Target, an ANTAR domain-containing protein from Micrococcaceae: MVTRADALQYELGQGPCLTAWAMEETVIVRDVETDPRWPDWTDAVKGMPIHAVVSTPLIAEQECIGALKIYSDRAGAFDEDEARVLELFAAPAATLLANIQASEAPHRISEALAESLHSRDLVNRACGILMQRHSLTVDMALAELMRRARQQNSTLGQISADLVAGIPAALD

Starting nanobody: QVQLQESGGGLVQAGGSLRLSCAASGSISSKYVLTWYRQAPGKQREWVATMFKEDVFIYASSVEGRFTLSRDNAKNTVYLQMNSLKPEDTAVYYCNLIQGYDAYWGQGTQVTVSS

Co-folded model of the target and the binder:
């Protein structure tokens, strides 16, 4: 369902992630039902568990090469604090992706978006594990994953994959 | 604080061409997203094409290869060149501009393609 919401942005030519990429600014959607910016995307995701979004551009060497995003099923789940955390991950992620893309084939924006979609599933599953183990809210679980990734000099995707696989984090 | 004015619509025979214009006035950012939509009678609004900053354009599959976006930065105007028009392209065409947290809409221009 969340993967479908991402694909709909590309199919409809509108959405928070595309806007973050085009504007080169973090986009916060506090309530999908009241945000006027993407009426076709908003209508298409109606009924999905997507009520808040934060998306931030991936900028390397002054070029926007993609965007990261997080969805929530709770309106008001994201404000500037969550946006700042996501921005902290975006800078090193953009640098890494730019180095990989410079040595490979074109169409890098589509590839970065596809990688973001893949990693989100792992992040959601890892958040569920942390929520169960430590009685965290979804927001607290995501913040904890981001903190672990930063402290271990790893990616959010790798930390999530390790947690889902049952591998203890180095900083537990 | 942004006003959009579409123009260039009209009646044309199938296979013909039209060029639509969306002129923006007011407090326009250097970073905006401009989108063309269309709505035929009794149907939902349909995405047509989007111009992102610079010269990055994407098109709906129904018009790709036939429609082309371009812009004139000096006039804050975005053009939609519509070639090889078909009767199913008949609709009111609207432009939409997003900057910051704001969305702006024009009033639309009618395009009618006769067989």
């Amino acid at each position: 369902m969340v993967t479908r919401a991402d694909a709909l942005q590309y199919e409809l030519g509108q959405g928070p992630c595309l806007t973050a990429w085009a504007m080169e600014e973090t986009v916060i959607v506090r309530d999908v039902e009241t945000d006027p910016r993407w009426p076709d995307w908003t209508d298409a995701v109606k009924g999905m568990p997507i009520h808040a979004v934060v998306s931030t551009p991936l900028i390397a060497e002054q070029e926007c090469i993609g965007a990261l995003k997080i969805y929530s099923d709770r309106a008001g789940a994201f404000d500037e604090d969550e946006a700042r955390v996501l921005e902290l991950f975006a800078a090193p992620a953009a640098t890494l992706l730019a180095n990989i893309q410079a040595s490979e084939a074109p169409h890098r924006i589509s590839e970065a978006l596809a990688e973001s979609l893949h990693s989100r599933d792992l992040v959601n599953r890892a958040c569920g594990i942390l929520m169960q183990r430590h009685s965290l809210t979804v927001d607290m679980a995501l913040a904890e994953l981001m903190r672990r990734a930063r402290q271990q000099n790893s990616t959010l995707g790798q930390i999530s994959a390790d947690l889902v696989a049952g591998i203890p984090a180095a900083l537990d | 604080q942004v006003q959009l004015q579409e123009s260039g619509g009209g009646l044309v025979q199938a296979g013909g061409s039209l060029r639509l214009s969306c002129a923006a006035s007011g407090s326009i950012s250097s970073k905006y997203v401009l989108t063309w939509y269309r709505q035929a009678p009794g149907k939902q609004r349909e995405w047509v094409a989007t111009m992102f900053k610079e010269d990055v354009f994407i098109y709906a599959s129904s018009v790709e290869g036939r429609f082309t976006l371009s812009r004139d930065n000096a006039k804050n105007t975005v053009y939609l060149q519509m070639n090889s028009l078909k009767p199913e392209d008949t609709a009111v065409y609207y432009c939409n501009l997003i900057q910051g947290y704001d969305a702006y809409w024009g009033q639309g221009t009618q395009v009618t393609v006769s067989s």

The site lay mainly along target residues Y10 to E25 and P36 to D40, where helices and loops mixed nonpolar side chains with charged ones. Numbering ran sequentially along each chain, not by an antibody scheme, and all replacements were in the binder. Structures and outcomes alike were model predictions, so experiments might show otherwise.

Incorporating I to V at position 58, in CDR2, was predicted to leave affinity about the same. Neither branched side chain gave a reliable binding pose, and the starting nanobody remained the template, the best design so far.

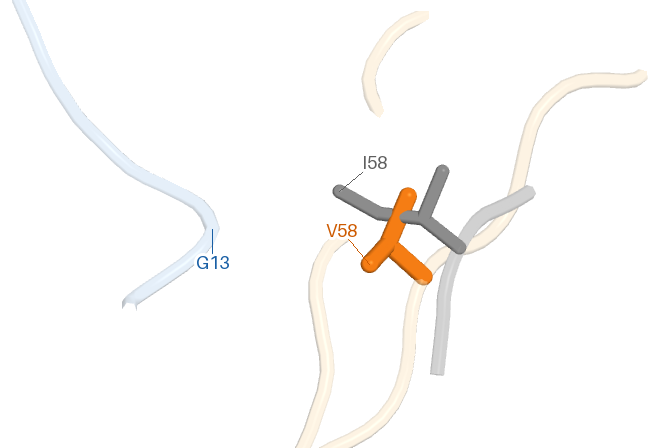
I to V at position 58 near target G13, with the old side chain gray, the new one orange and the target blue. Here and below, any dashes link polar atoms that lie close in one sampled model; some don't hold up in repeat predictions, and the text doesn't count them.

The modelled effect of I to M at position 98, in CDR3, was reduced target engagement. With no dependable pose before or after, contacts could not explain the loss, and I98 stayed.

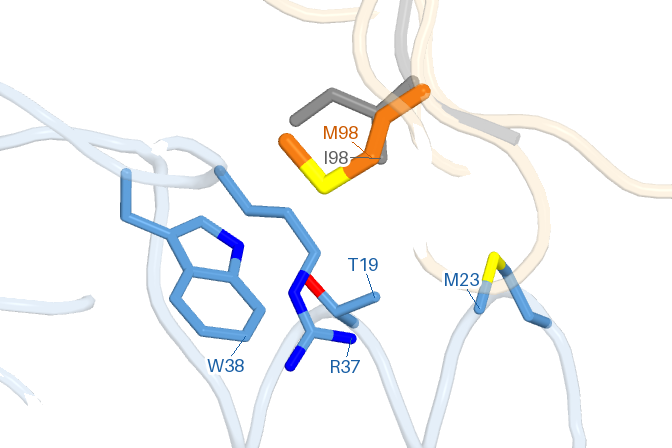
I to M at position 98, with target T19, M23, R37 and W38.

Scoring K to Y at position 31 in CDR1, with T to N at position 50 and F to I at position 52 in CDR2, suggested poorer binding. The pose remained uncertain, no single replacement could be blamed, and none was kept.

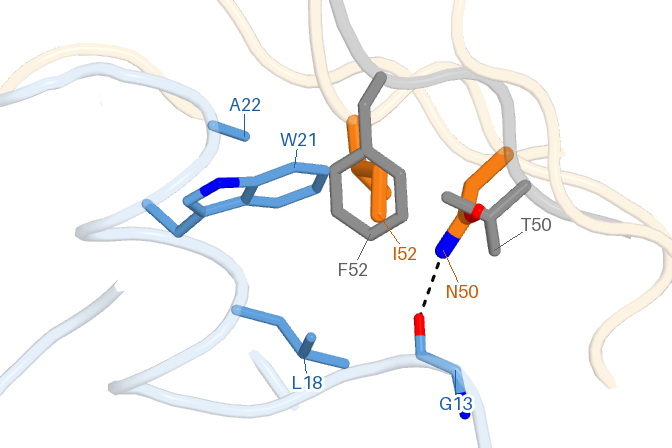
F to I at position 52 and T to N at position 50, with target G13, L18, W21 and A22.

Scoring of I to M at position 58 placed its predicted binding above the template's. A credible pose emerged, with M58 resting against target Y10. The longer, flexible methionine probably reached an aromatic surface that isoleucine and valine could not. This variant became the template.

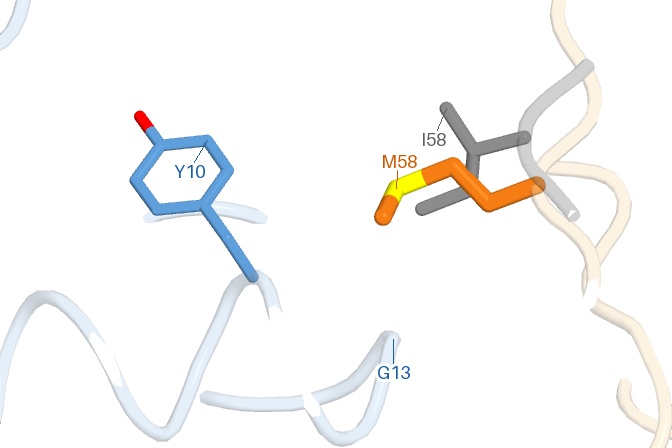
I to M at position 58, with target Y10 and G13.

The computed affinity conferred by G to L at position 100, in CDR3, roughly equalled the template's. Glycine had grazed target M23 and R37, whereas leucine lay against target M23 and E25 and made a backbone hydrogen bond to R37. Binder K31 gained a hydrogen bond to the target M23 backbone, but binder Y101 lost target I28. The changes may have cancelled out, and G100 stayed.

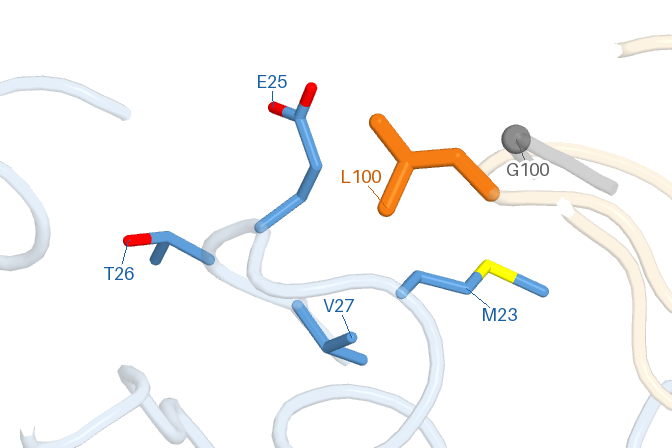
G to L at position 100, with target M23, E25, T26 and V27.

With F to Y at position 52, G to Y at position 100 and Y to V at position 101, the nanobody was expected to bind far less strongly. Binder F52 had covered target G13, L18, W21 and A22, and binder Y101 had met target I28 and R37. No reliable pose survived to show which replacement mattered, and all were dropped.

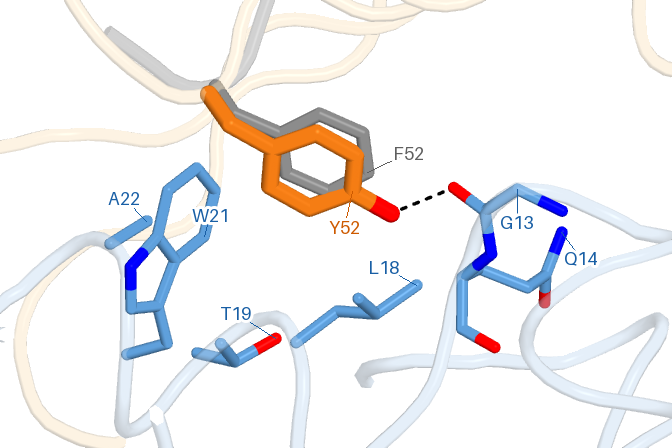
F to Y at position 52, with target G13, L18, W21 and A22.

Incorporating K to R at position 31 and Y to D at position 101 was predicted to boost affinity greatly. Arginine kept lysine's contact with target M23 and salt bridge to target E24, and added packing against E24. Binder D101 gave up tyrosine's packing and only brushed target R37, while binder V33 gained target T19. Both new charges plausibly suited their neighbours, though their contributions were not separated. Both entered the template.

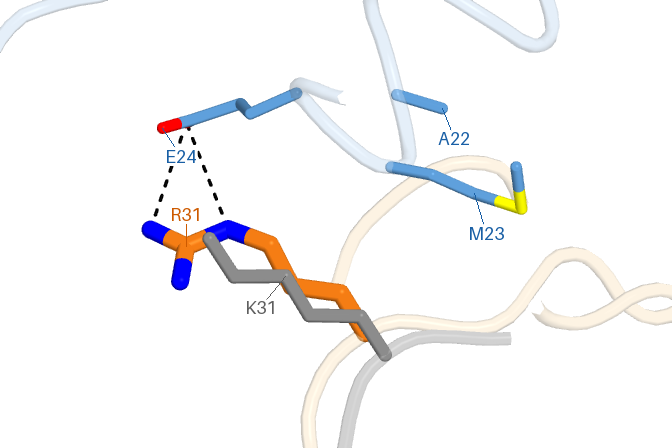
K to R at position 31, with target A22, M23 and E24.

The modelled effect of V to W at position 33, M to V at position 58 and A to D at position 103 was sharply reduced engagement. The old residues, one in each CDR, had respectively contacted target T19, the Y10 and G13 pair, and R37. The pose became uncertain, perhaps through crowding by tryptophan or loss of methionine's reach. The template stood.

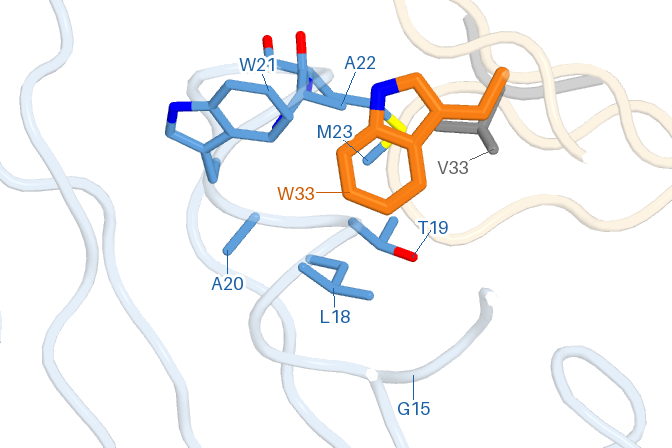
V to W at position 33, overlaid on the template's pose, with target L18, T19 and M23.

Scoring F to H at position 52 suggested much poorer binding. Histidine still met target L18, W21 and A22, and exchanged packing on target G13 for a hydrogen bond to its backbone. That bond apparently did not repay the cost of burying a polar ring on a nonpolar patch. Histidine was not kept.

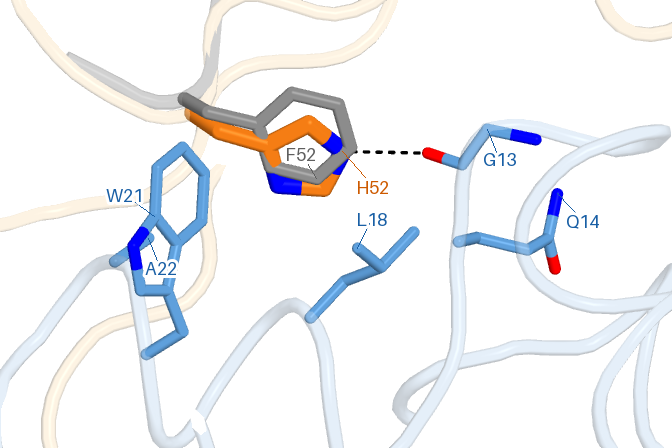
F to H at position 52, with target G13, L18, W21 and A22.

Scoring of F to L at position 52 put predicted binding above the template's. Leucine let go of target G13 but held target L18, W21 and A22. The patch seemed to need nonpolar character more than an aromatic ring, and L52 was carried forward.

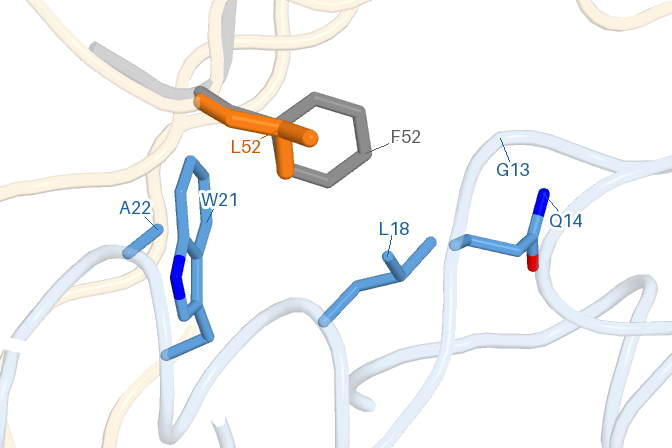
F to L at position 52, with target G13, L18, W21 and A22.

The computed affinity conferred by K to H at position 53 and D to W at position 101 trailed the template's by a wide margin. In CDR2, K53 had lain along target W21 and A22, hydrogen bonded to the W21 backbone and formed a salt bridge with target E24. Binder D101 had by then paired with target R37. Removing both charges may explain why no dependable pose remained, and the variant was set aside.

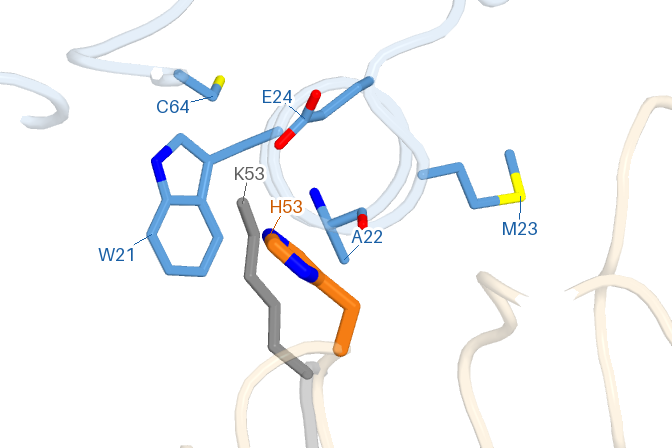
K to H at position 53, with target W21, A22, E24 and C64.

With R to F at position 31, the nanobody was expected to bind much less strongly. Phenylalanine preserved the packing against target M23 and E24 but lost the salt bridge to E24. This pointed to charge as the main contribution here, and R31 stayed.

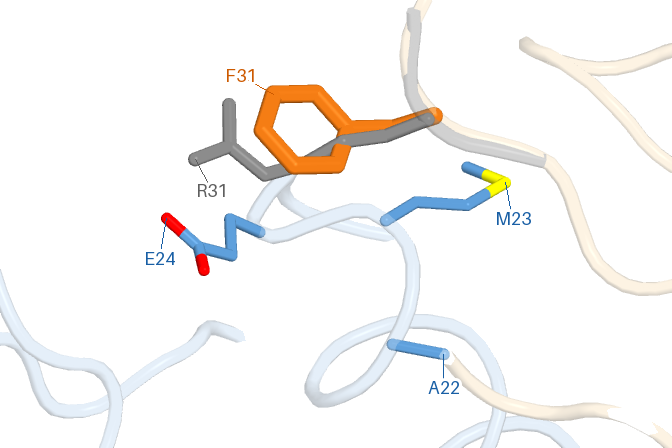
R to F at position 31, with target A22, M23 and E24.

Incorporating S to N at position 29, F to A at position 57 and A to L at position 103 was predicted to raise affinity. In CDR1, N29 gained a faint contact with target E25, while position 57 in CDR2 had no steady contact either way. In CDR3, L103 kept alanine's contact with target R37 and extended to P36. Binder W47 and W105 lost their packing against target E11 and P39, respectively. Leucine's larger surface may have helped, but it was not tested alone. All three joined the template.

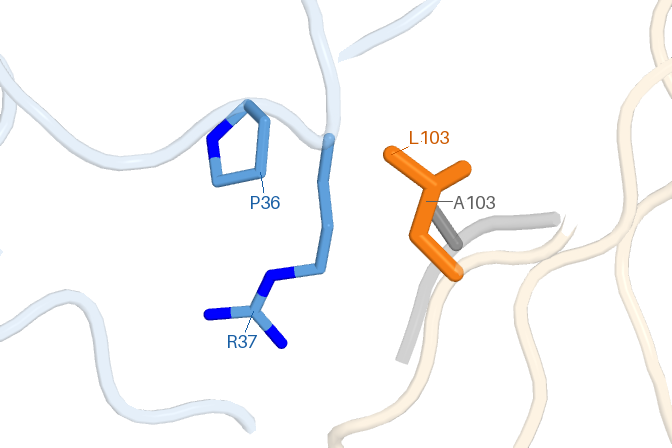
A to L at position 103, with target P36 and R37.

The modelled effect of Y to N at position 32 was greatly reduced engagement. Tyrosine had only skimmed target M23, asparagine made no lasting contact, and binder W47 gained a backbone hydrogen bond to target D40. These contacts did not explain so large a loss, although the ring may have supported the shape of CDR1. Y32 was retained.

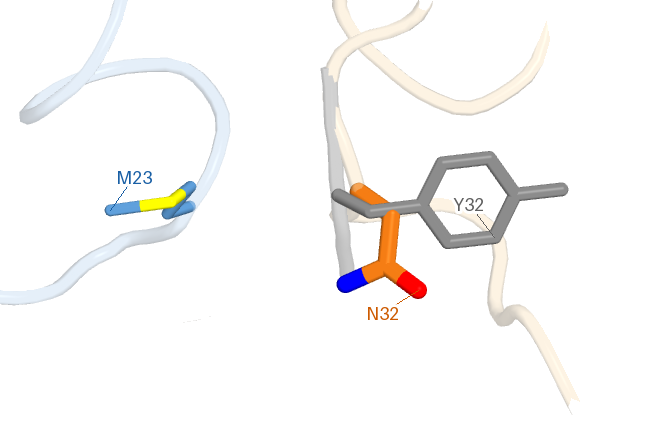
Y to N at position 32, with target M23.

Scoring L to Y at position 52, K to T at position 53 and Q to R at position 99 suggested far poorer binding. Tyrosine kept leucine's contacts, added target G13 and hydrogen bonded to the G13 and Q14 backbone. Threonine still touched target W21 and A22 but lacked lysine's hydrogen bond and salt bridge, and position 99 stayed marginal to target M23. Binder T50 lost its bond to target G13, and binder M58 lost target Y10. The new bonds apparently could not offset these losses, and the template was unchanged.

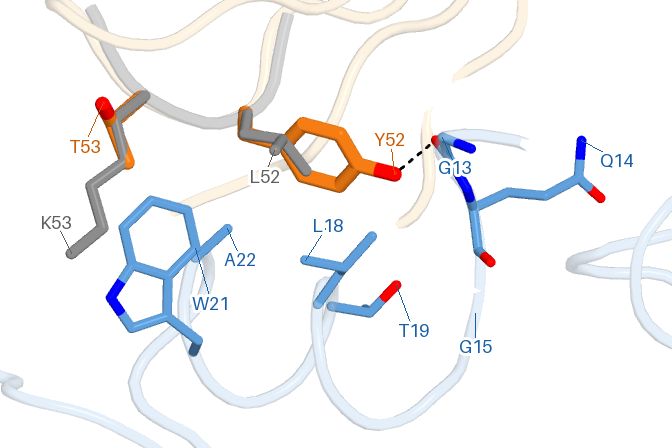
L to Y at position 52 and K to T at position 53, with target G13, Q14, L18, W21 and A22.

Scoring of Y to F at position 32 left predicted binding about level with the template's. Both rings made only glancing contact with target M23. Alongside the asparagine result, this suggested that the ring mattered and the hydroxyl was dispensable. Y32 stayed.

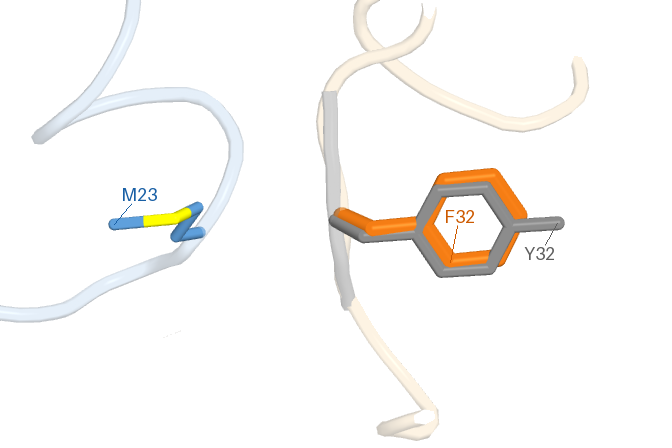
Y to F at position 32, with target M23.

The computed affinity conferred by R to V at position 31 and L to H at position 52 fell far short of the template's. The variant had no reliable pose and was dropped. It removed the charge facing target E24 and put a polar ring where leucine had met target L18, W21 and A22, so both replacements probably contributed.

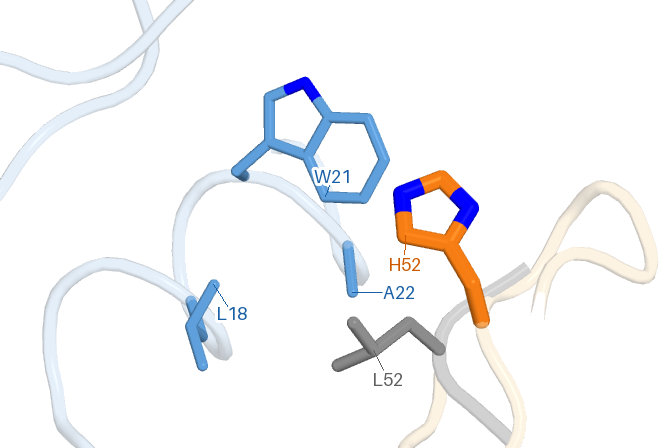
L to H at position 52, overlaid on the template's pose, with target L18, W21 and A22.

With Y to W at position 32, T to L at position 50 and K to D at position 53, the nanobody was expected to bind far more weakly. No trustworthy pose remained. Leucine lacked the hydroxyl of T50, which had bonded to the target G13 backbone, and aspartate may have repelled target E24, lysine's former partner. The effect of a larger ring near target M23 could not be isolated. None was kept.

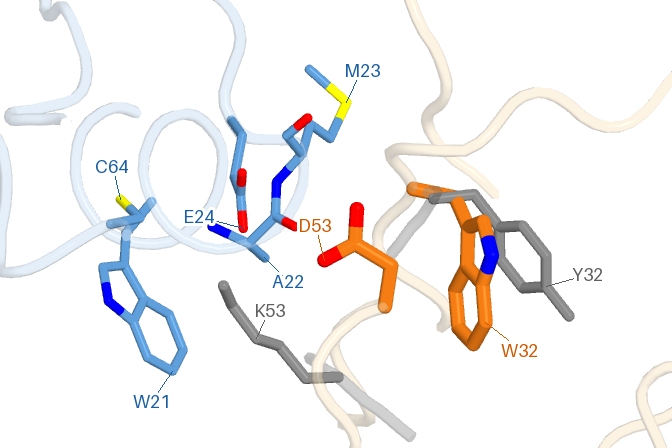
K to D at position 53 and Y to W at position 32, overlaid on the template's pose, with target W21, A22, M23 and E24.

The best design overall: QVQLQESGGGLVQAGGSLRLSCAASGSINSRYVLTWYRQAPGKQREWVATMLKEDVAMYASSVEGRFTLSRDNAKNTVYLQMNSLKPEDTAVYYCNLIQGDDLYWGQGTQVTVSS

It carried N29, R31, L52, A57, M58, D101 and L103, had a confidently modelled interface, and was predicted to bind far better than the starting nanobody.

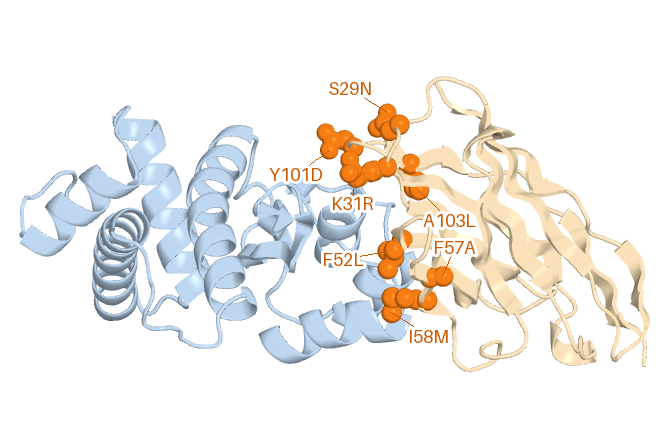
The final complex, with the target pale blue, the binder pale orange and side chains that differ from the start as orange spheres.

The predictions favored a nonpolar centre with positive charges beside it. Binder L52 covered target L18, W21 and A22, and the long, flexible M58 reached target Y10, G13 and L18. Binder V33 and V56 added compact contacts with target T19 and W21, respectively, while binder R31 and K53 both paired with target E24. Hydrogen bonds ran from binder T50 to the target G13 backbone and from framework Y37 to target Q14, and framework W47 lay against target L12 and G13. In CDR3, the aliphatic I98 and L103 rested on the target loop from P36 to W38. The predictions also favored tyrosine or phenylalanine at position 32. They disfavored losing the charge at 31 or placing a polar ring at 52, even with an added hydrogen bond. Losing the charge at 53 and adding bulk at 33 also looked unfavorable, though these were seen only alongside other replacements.